# Substitutions in a nanobody against a PTS sugar transporter

The nanobody in this study covered a patch of strands, adjoining loops and part of a helix on a PTS sugar transporter from Actinomycetes. The patch mixed hydrophobic side chains with polar and charged ones. No binding was measured, and every structure and outcome described here is a prediction.

Target, possibly a single domain of the transporter: MDIRSEELLDAVGGKDNVNNVEACITRLRLEVKDPEKVNEDALRNAGAFGVVLQDSVVQVVVGPVADNLGESMTSLLDD

Starting nanobody: EVQLVESGGGVVQPGGSLRLSCVASRIDYRLLWMAWYRQTPGNQRDWLASIGDYGLTRYADSVKGRFTVSRDNAKNTVYLQMNSLRPEDTALYYCVDMLNEYWGQGTLVTVSS

A model of the two together, with the target as the first chain:
Amino acid sequence: MDIRSEELLDAVGGKDNVNNVEACITRLRLEVKDPEKVNEDALRNAGAFGVVLQDSVVQVVVGPVADNLGESMTSLLDD
Amino acid sequence: EVQLVESGGGVVQPGGSLRLSCVASRIDYRLLWMAWYRQTPGNQRDWLASIGDYGLTRYADSVKGRFTVSRDNAKNTVYLQMNSLRPEDTALYYCVDMLNEYWGQGTLVTVSS
């Protein structure tokens, strides 16, 4: 199952809800405006292994594709 | 601070099997989202397999069908079963916590006749 960056963005409330995306080795770290728009079930259905939400920070565990997804998400946020 | 401890490495002949284990240094630290990597001298670490807390697994194409990642939640342990081993599987094998990026010290697997 390939994880799609658009699906991840939709699951966290859309690009308008995202202030920042940072890729780590195996996870994405997103800062969001409204954490109540983050849908953990949607993130898992998109292929995430797990999700940690604390305050306005969402960590999405995706595995080794994190760098590729982070670059793709950043590109989507810039348009 | 949590350290991951890999075990089960050793010397095995081509075609053989080994099962690696990964535990946390603290009994109360739950292994949730884990991965196995390996590294040969002079090369980057290669991802092999990942396992989620509900049992979702993913594999690198290079090991699919030969390696199986699994977990025993009662023992808070993650395993890598390696079958049909080849000399090119010789490497230092690491488990890693995909959320906190904790790595083990690695366990050496040598496949040689």
């Amino acid at each position: 199952m390939d994880i799609r960056s658009e699906e991840l963005l939709d699951a966290v409330g859309g690009k308008d809800n995202v202030n920042n995306v940072e890729a780590c080795i195996t996870r994405l770290r997103l800062e969001v405006k409204d954490p109540e728009k983050v849908n953990e079930d949607a993130l898992r259905n998109a292929g995430a292994f797990g999700v940690v939400l604390q305050d306005s920070v969402v960590q999405v565990v995706v595995g080794p594709v994190a760098d590729n997804l982070g670059e793709s998400m950043t590109s989507l946020l810039d348009d | 601070e949590v350290q991951l401890v890999e075990s089960g490495g050793g010397v095995v002949q081509p075609g053989g099997s080994l099962r690696l284990s990964c535990v946390a240094s603290r009994i109360d630290y739950r292994l949730l989202w884990m991965a196995w990597y390996r590294q040969t001298p002079g090369n980057q670490r290669d991802w092999l397999a990942s396992i989620g807390d509900y049992g979702l697994t993913r594999y690198a194409d290079s090991v699919k069908g030969r390696f199986t990642v699994s977990r025993d939640n009662a023992k808070n342990t993650v395993y890598l079963q390696m079958n049909s081993l080849r000399p090119e599987d010789t490497a230092l094998y690491y488990c890693v916590d995909m959320l906190n990026e904790y790595w083990g010290q690695g366990t050496l697997v040598t496949v040689s006749s």

Residues are numbered sequentially along each chain, without an antibody scheme. At the start, binder Trp33 in CDR1 and several CDR2 residues surrounded target Phe49, while binder Asp53 paired with target Arg44. CDR3 covered target Ile25, Thr26, Arg27, Val52, Gln59 and Val61. Each trial altered the working design, meaning the best nanobody so far.

## 1. Leucine 56 to isoleucine

Changing leucine 56 to isoleucine in CDR2 ranked lower than the starting design. Leucine had rested against target Phe49, which isoleucine scarcely reached. Branching closer to the backbone probably drew the side chain away from the ring.

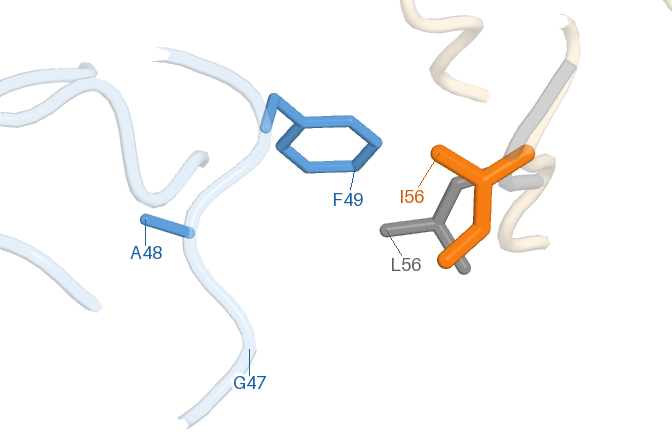
Leucine 56 to isoleucine near target Gly47 and Phe49, with the old side chain gray, the new one orange and target residues blue. Only one of the repeated predictions is pictured each time, with dashes for its possible hydrogen bonds; the text counts only contacts that most of the models share.

## 2. Glutamate 101 to aspartate

Glutamate 101 to aspartate, in CDR3, came out behind in the prediction. The shorter acid kept the salt bridge to target Arg27 and still lay against target Ile25, but lost the hydrogen bond to the Ile25 backbone. Preserving the charge was not enough.

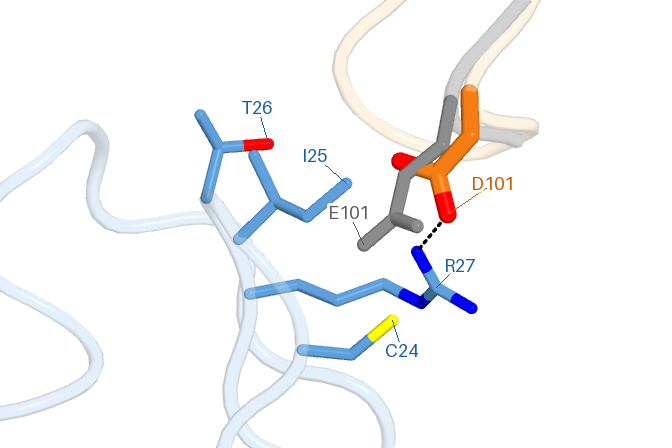
Glutamate 101 to aspartate beside target Ile25 and Arg27.

## 3. Serine 50 to phenylalanine

Serine 50 to phenylalanine, in CDR2, was predicted to be severely damaging. Serine had sat against target Phe49, and the variant could not be placed reliably on the target. There may have been no room for another ring.

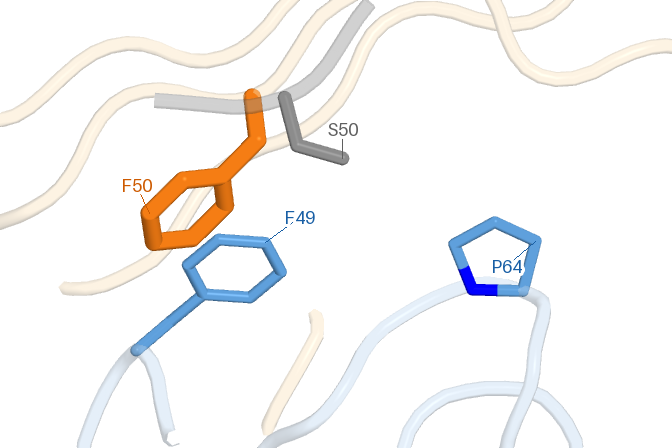
Serine 50 to phenylalanine near target Phe49 and Pro64.

## 4. Leucine 99 to arginine

The CDR3 substitution of leucine 99 to arginine ranked lower. Leucine had contacted target Val52, Gln59 and Val61, and of these arginine kept only Val52. The backbone hydrogen bond to target Arg27 survived, and binder Glu101 gained hydrogen bonds to target Thr26, but a charged side chain apparently suited this largely nonpolar spot poorly.

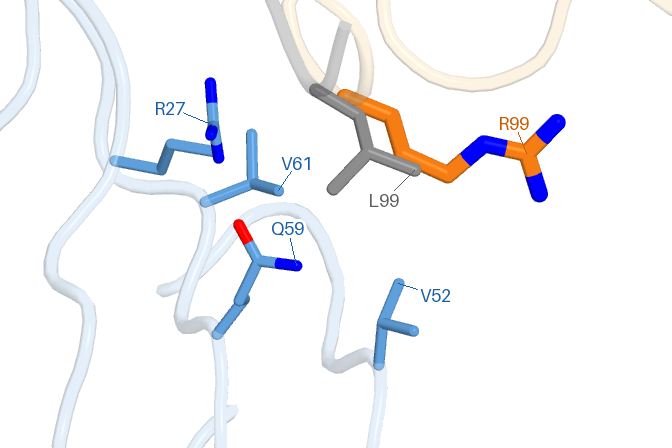
Leucine 99 to arginine with target Val52, Gln59 and Val61.

## 5. Tryptophan 33 to valine

Tryptophan 33 to valine came out far behind. The indole had spread over target Phe49, Gly50, Val52 and Val61 and hydrogen-bonded to the Phe49 backbone, whereas valine merely touched Phe49 and Val61. Other contacts shifted too, but the lost ring surface and hydrogen bond were the likeliest causes.

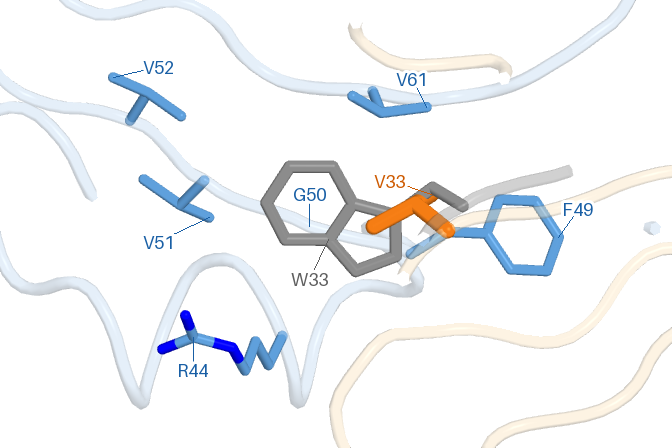
Tryptophan 33 to valine with target Phe49, Gly50, Val52 and Val61.

## 6. Leucine 99 to glutamate

Leucine 99 to glutamate ranked far lower. As with arginine, contact with target Gln59 and Val61 disappeared while binder Glu101 gained hydrogen bonds to target Thr26. The contacts did not explain the larger penalty, although partly burying a carboxylate beside valines is generally costly.

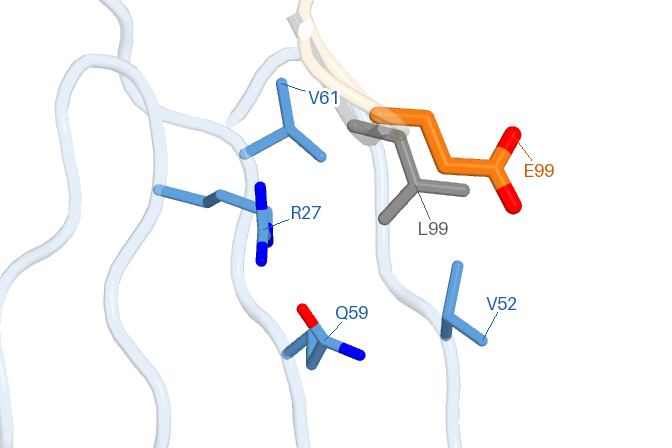
Leucine 99 to glutamate with target Arg27, Val52, Gln59 and Val61.

## 7. Leucine 56 to glycine

Changing leucine 56 to glycine was predicted to be damaging. Contact with target Phe49 nearly vanished, although binder Glu101 gained a hydrogen bond to the backbone of target Thr26. Like isoleucine, glycine suggested that position 56 needed to reach the ring.

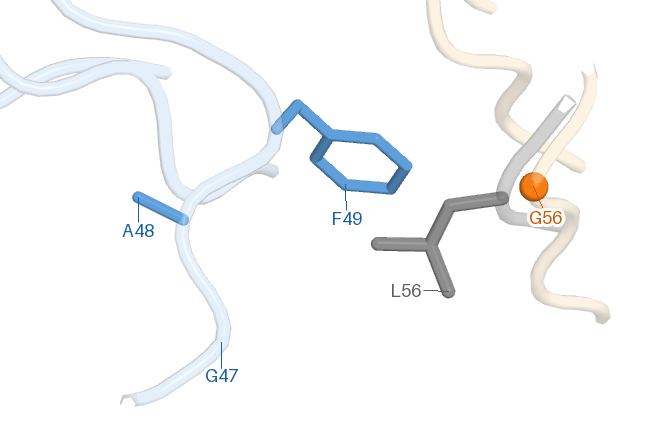
Leucine 56 to glycine near target Gly47 and Phe49.

## 8. Positions 51, 54 and 58

Isoleucine 51 to proline, tyrosine 54 to lysine and arginine 58 to lysine together came out far behind, with no dependable binding arrangement. Binder Ile51 had only grazed target Phe49, and binder Tyr54 had leaned on target Arg44. Binder Arg58 had contacted target Ile3, Gly47 and Phe49 and hydrogen-bonded to the Gly47 backbone. Proline may have distorted CDR2, but its effect was not isolated.

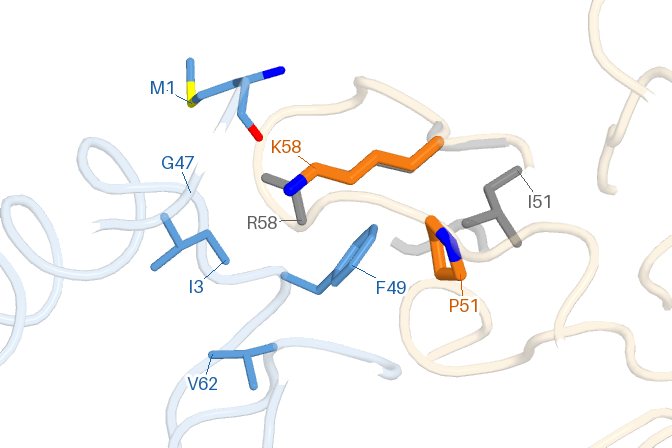
Arginine 58 to lysine and isoleucine 51 to proline, overlaid on the earlier pose near target Ile3, Gly47 and Phe49.

## 9. Positions 54, 56 and 101

Tyrosine 54 to arginine, leucine 56 to lysine and glutamate 101 to threonine together ranked higher, and all three entered the working design.

Binder Lys56 kept the contact with target Phe49 and added target Gly47, plausibly because lysine's long hydrocarbon stem can stand in for leucine. Binder Arg54 lay against target Arg44 as tyrosine had, despite bringing like charges together. Binder Thr101 still touched target Ile25 but lost the hydrogen bond to its backbone, and the salt bridge to target Arg27 became a hydrogen bond. No single substitution could be credited.

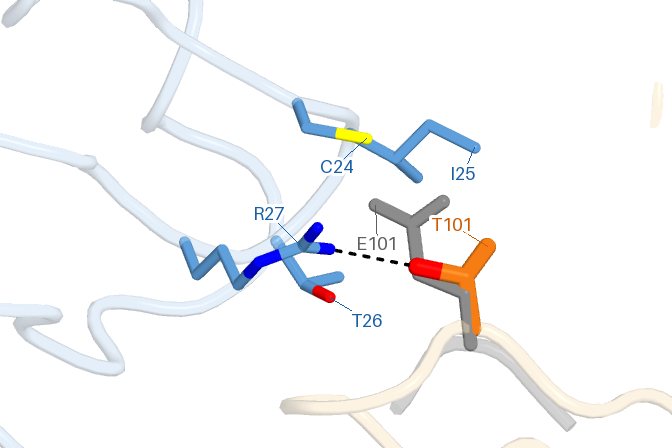
Glutamate 101 to threonine beside target Ile25 and Arg27.

## 10. Leucine 99 to isoleucine

Leucine 99 to isoleucine ranked lower than the new working design. Isoleucine stayed on target Val52 and Gln59 but traded packing against Val61 for Arg27, while binder Arg58 lost touch with target Ile3. Shape seemed to matter here as well as hydrophobicity.

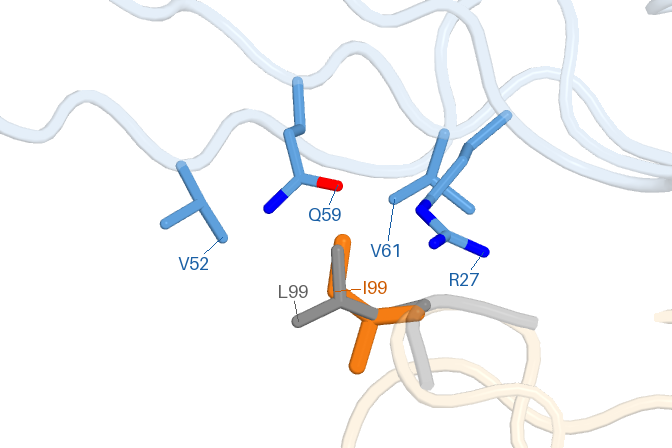
Leucine 99 to isoleucine with target Arg27, Val52, Gln59 and Val61.

## 11. Positions 58, 99 and 101

Combining arginine 58 to asparagine, leucine 99 to tyrosine and threonine 101 to tryptophan was predicted to be highly damaging. Binder Arg58 had reached target Met1, Ile3 and Phe49, but the variant's placement was too uncertain to assign contacts. Shortening that side chain or crowding CDR3 with rings could have been responsible.

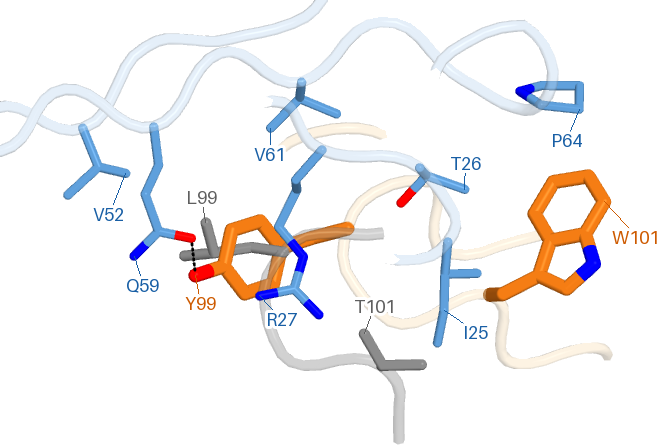
Leucine 99 to tyrosine and threonine 101 to tryptophan near target Ile25, Arg27, Val52 and Val61.

## 12. Positions 52, 56 and 99

Glycine 52 to methionine, lysine 56 to phenylalanine and leucine 99 to aspartate ranked far lower as a group and gave no trustworthy complex. Binder Gly52 had just brushed target Phe49, so methionine may have crowded it. Aspartate also recalled the unfavorable glutamate at position 99, though the effects could not be separated.

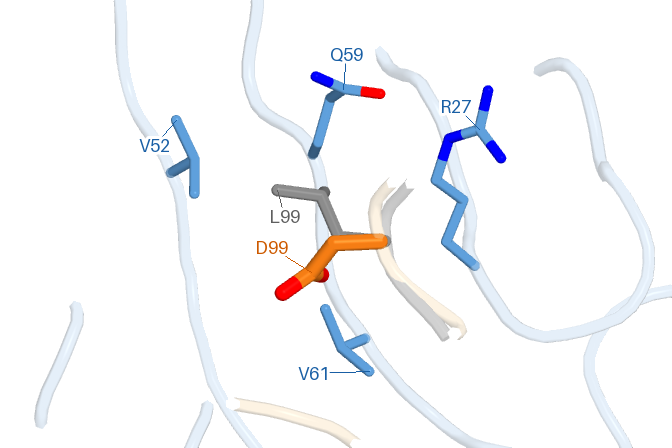
Leucine 99 to aspartate, overlaid on the earlier pose near target Val52, Gln59 and Val61.

## 13. Positions 50, 98 and 99

Serine 50 to leucine, methionine 98 to valine and leucine 99 to tryptophan came out far behind. Binder Met98 had spanned target Thr26, Phe49 and Val61. Valine reached only Thr26, and its backbone hydrogen bond moved from Thr26 to target Arg27.

Binder Leu50 still met target Phe49, and binder Trp99 kept leucine's contacts while also lying against Arg27. However, binder Trp33 lost its packing against Phe49, and binder Arg58 left target Ile3. Together the changes appeared to loosen the hydrophobic center.

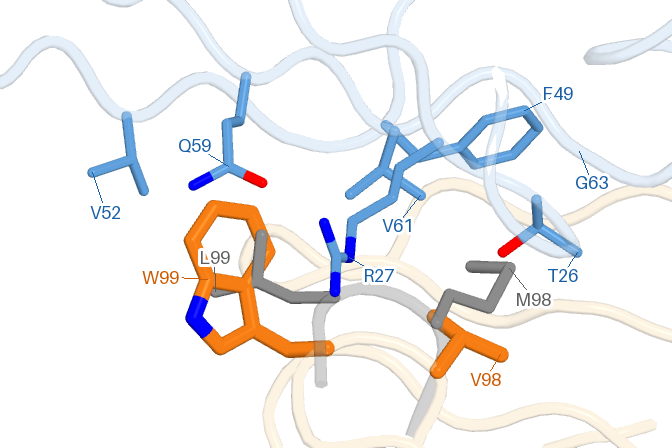
Leucine 99 to tryptophan and methionine 98 to valine near target Thr26, Arg27, Phe49 and Val61.

## 14. Positions 53, 54 and 98

Aspartate 53 to glutamine, arginine 54 to glutamine and methionine 98 to lysine were predicted to be severely damaging together, and no reliable placement emerged. The set removed the acid paired with target Arg44, altered its neighbor, and put a charge where methionine had met target Phe49 and Val61. Any of these could have contributed.

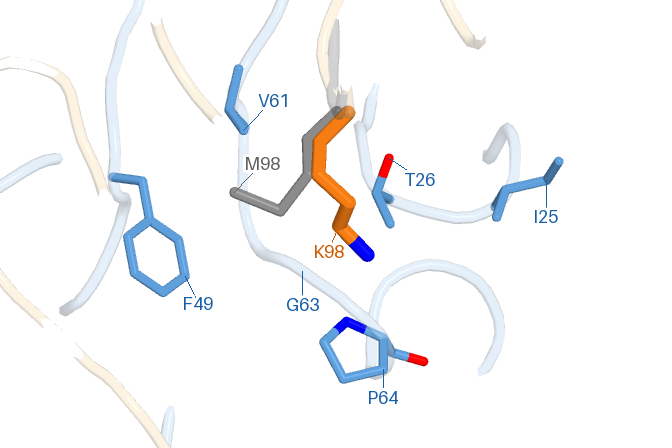
Methionine 98 to lysine, overlaid on the earlier pose near target Thr26, Phe49 and Val61.

## 15. Methionine 98 to valine

On its own, methionine 98 to valine ranked far lower and left the binding arrangement uncertain. This part of trial 13 was therefore enough for a large predicted loss. Short, branched valine probably could not bridge target Thr26, Phe49 and Val61 as flexible methionine had.

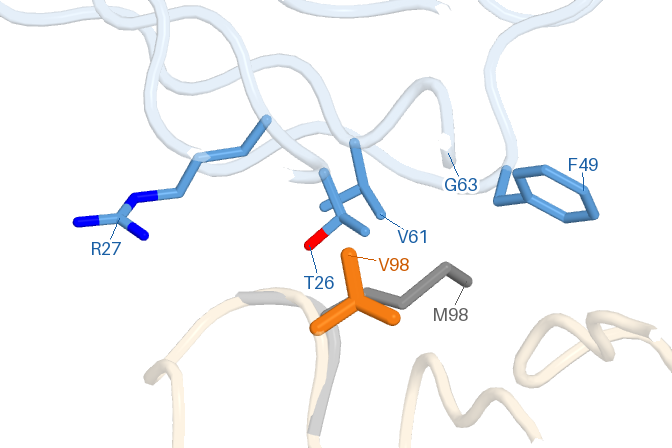
Methionine 98 to valine, overlaid on the earlier pose near target Thr26, Phe49 and Val61.

## 16. Threonine 101 to alanine

Threonine 101 to alanine was predicted to be advantageous and joined the working design. Alanine gave up the hydrogen bond to target Arg27 and hardly reached target Ile25, and binder Leu99 lost its backbone hydrogen bond to Arg27. The contacts did not explain the gain.

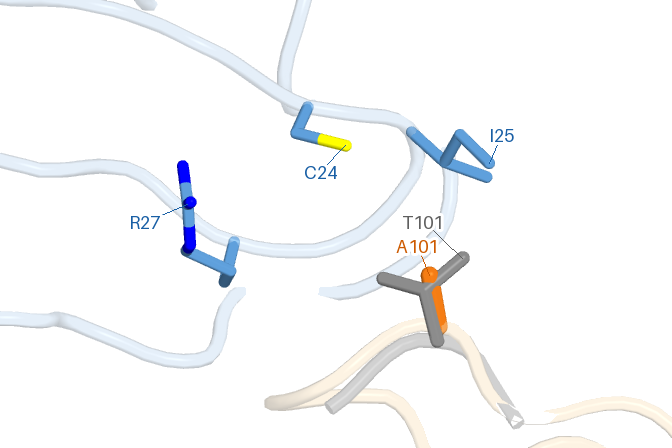
Threonine 101 to alanine beside target Ile25 and Arg27.

## 17. Leucine 99 to isoleucine alongside Ala101

In this background, leucine 99 to isoleucine came out far behind. Isoleucine retained target Val52, Gln59 and Val61, added packing against target Arg27 and restored the backbone hydrogen bond to it. Nothing in these contacts accounted for the drop, but leucine had now been preferred in two backgrounds.

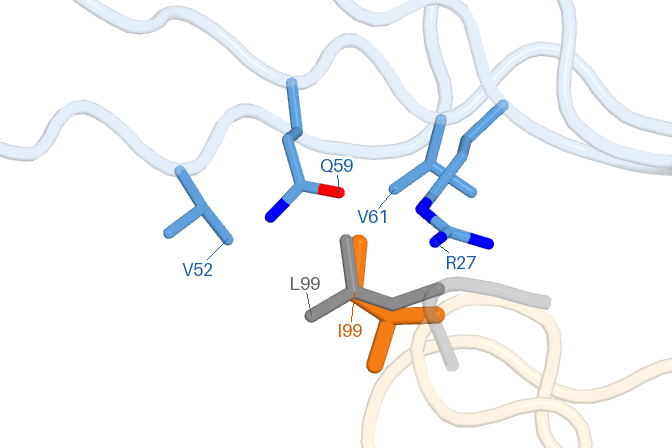
Leucine 99 to isoleucine near target Arg27, Val52, Gln59 and Val61.

## 18. Positions 50, 51 and 58

Serine 50 to lysine, isoleucine 51 to valine and arginine 58 to asparagine together ranked far lower, without a convincing fit to the target. All three original residues had bordered target Phe49, isoleucine only marginally. Lysine may have been too large for position 50, although it was not tested alone.

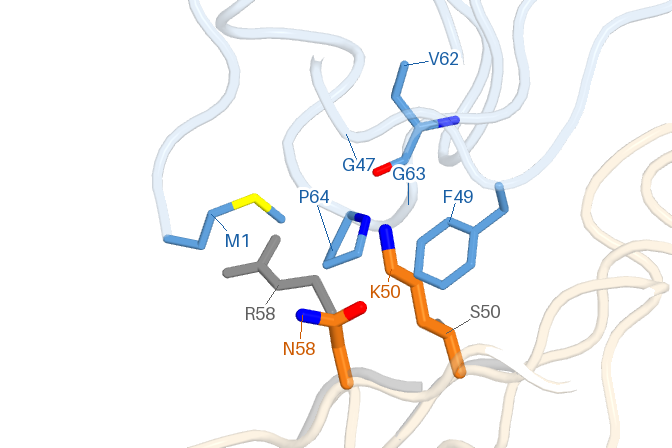
Serine 50 to lysine and arginine 58 to asparagine, overlaid on the earlier pose near target Gly47, Phe49 and Pro64.

## The resulting design

The best design came from trial 16 and ranked far higher than the start. It carried tyrosine 54 to arginine, leucine 56 to lysine and glutamate 101 to alanine, the last by way of threonine. In its confidently predicted interface, binder Arg54 also formed a salt bridge with target Glu40, perhaps offsetting its closeness to target Arg44.

Final nanobody: EVQLVESGGGVVQPGGSLRLSCVASRIDYRLLWMAWYRQTPGNQRDWLASIGDRGKTRYADSVKGRFTVSRDNAKNTVYLQMNSLRPEDTALYYCVDMLNAYWGQGTLVTVSS

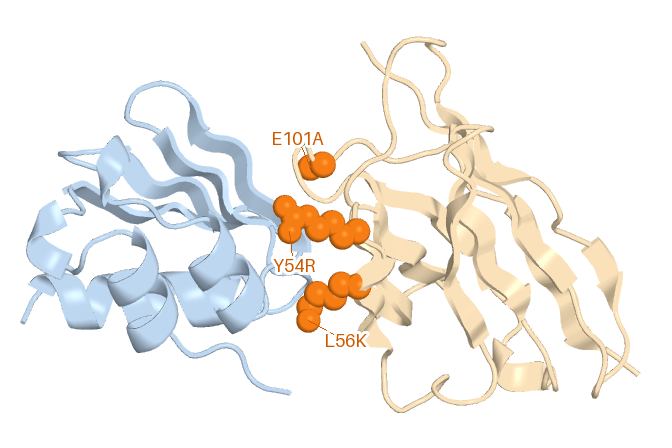
The whole final complex, with the target pale blue, the binder pale orange and side chains that differ from the start as orange spheres.

## What the predictions favored

The predictions favored close hydrophobic cover of target Phe49, Val52 and Val61. The binder supplied it with a broad, hydrogen-bonding ring at Trp33, a long, flexible side chain at Met98 and the particular shape of Leu99. Around that center, the best design kept small Ser50, had Lys56 and Arg58 reaching target Phe49, and matched Asp53 and Arg54 to target Arg44 and Glu40. Binder positions 53, 54 and 58 were changed only in groups, so their individual needs remained less certain. At position 101, alanine was preferred to threonine, and a salt bridge to target Arg27 was dispensable.

The predictions argued against shrinking binder Trp33 or Met98, adding bulk at position 50, withdrawing position 56 from target Phe49, and placing a charge or a beta-branched side chain at position 99.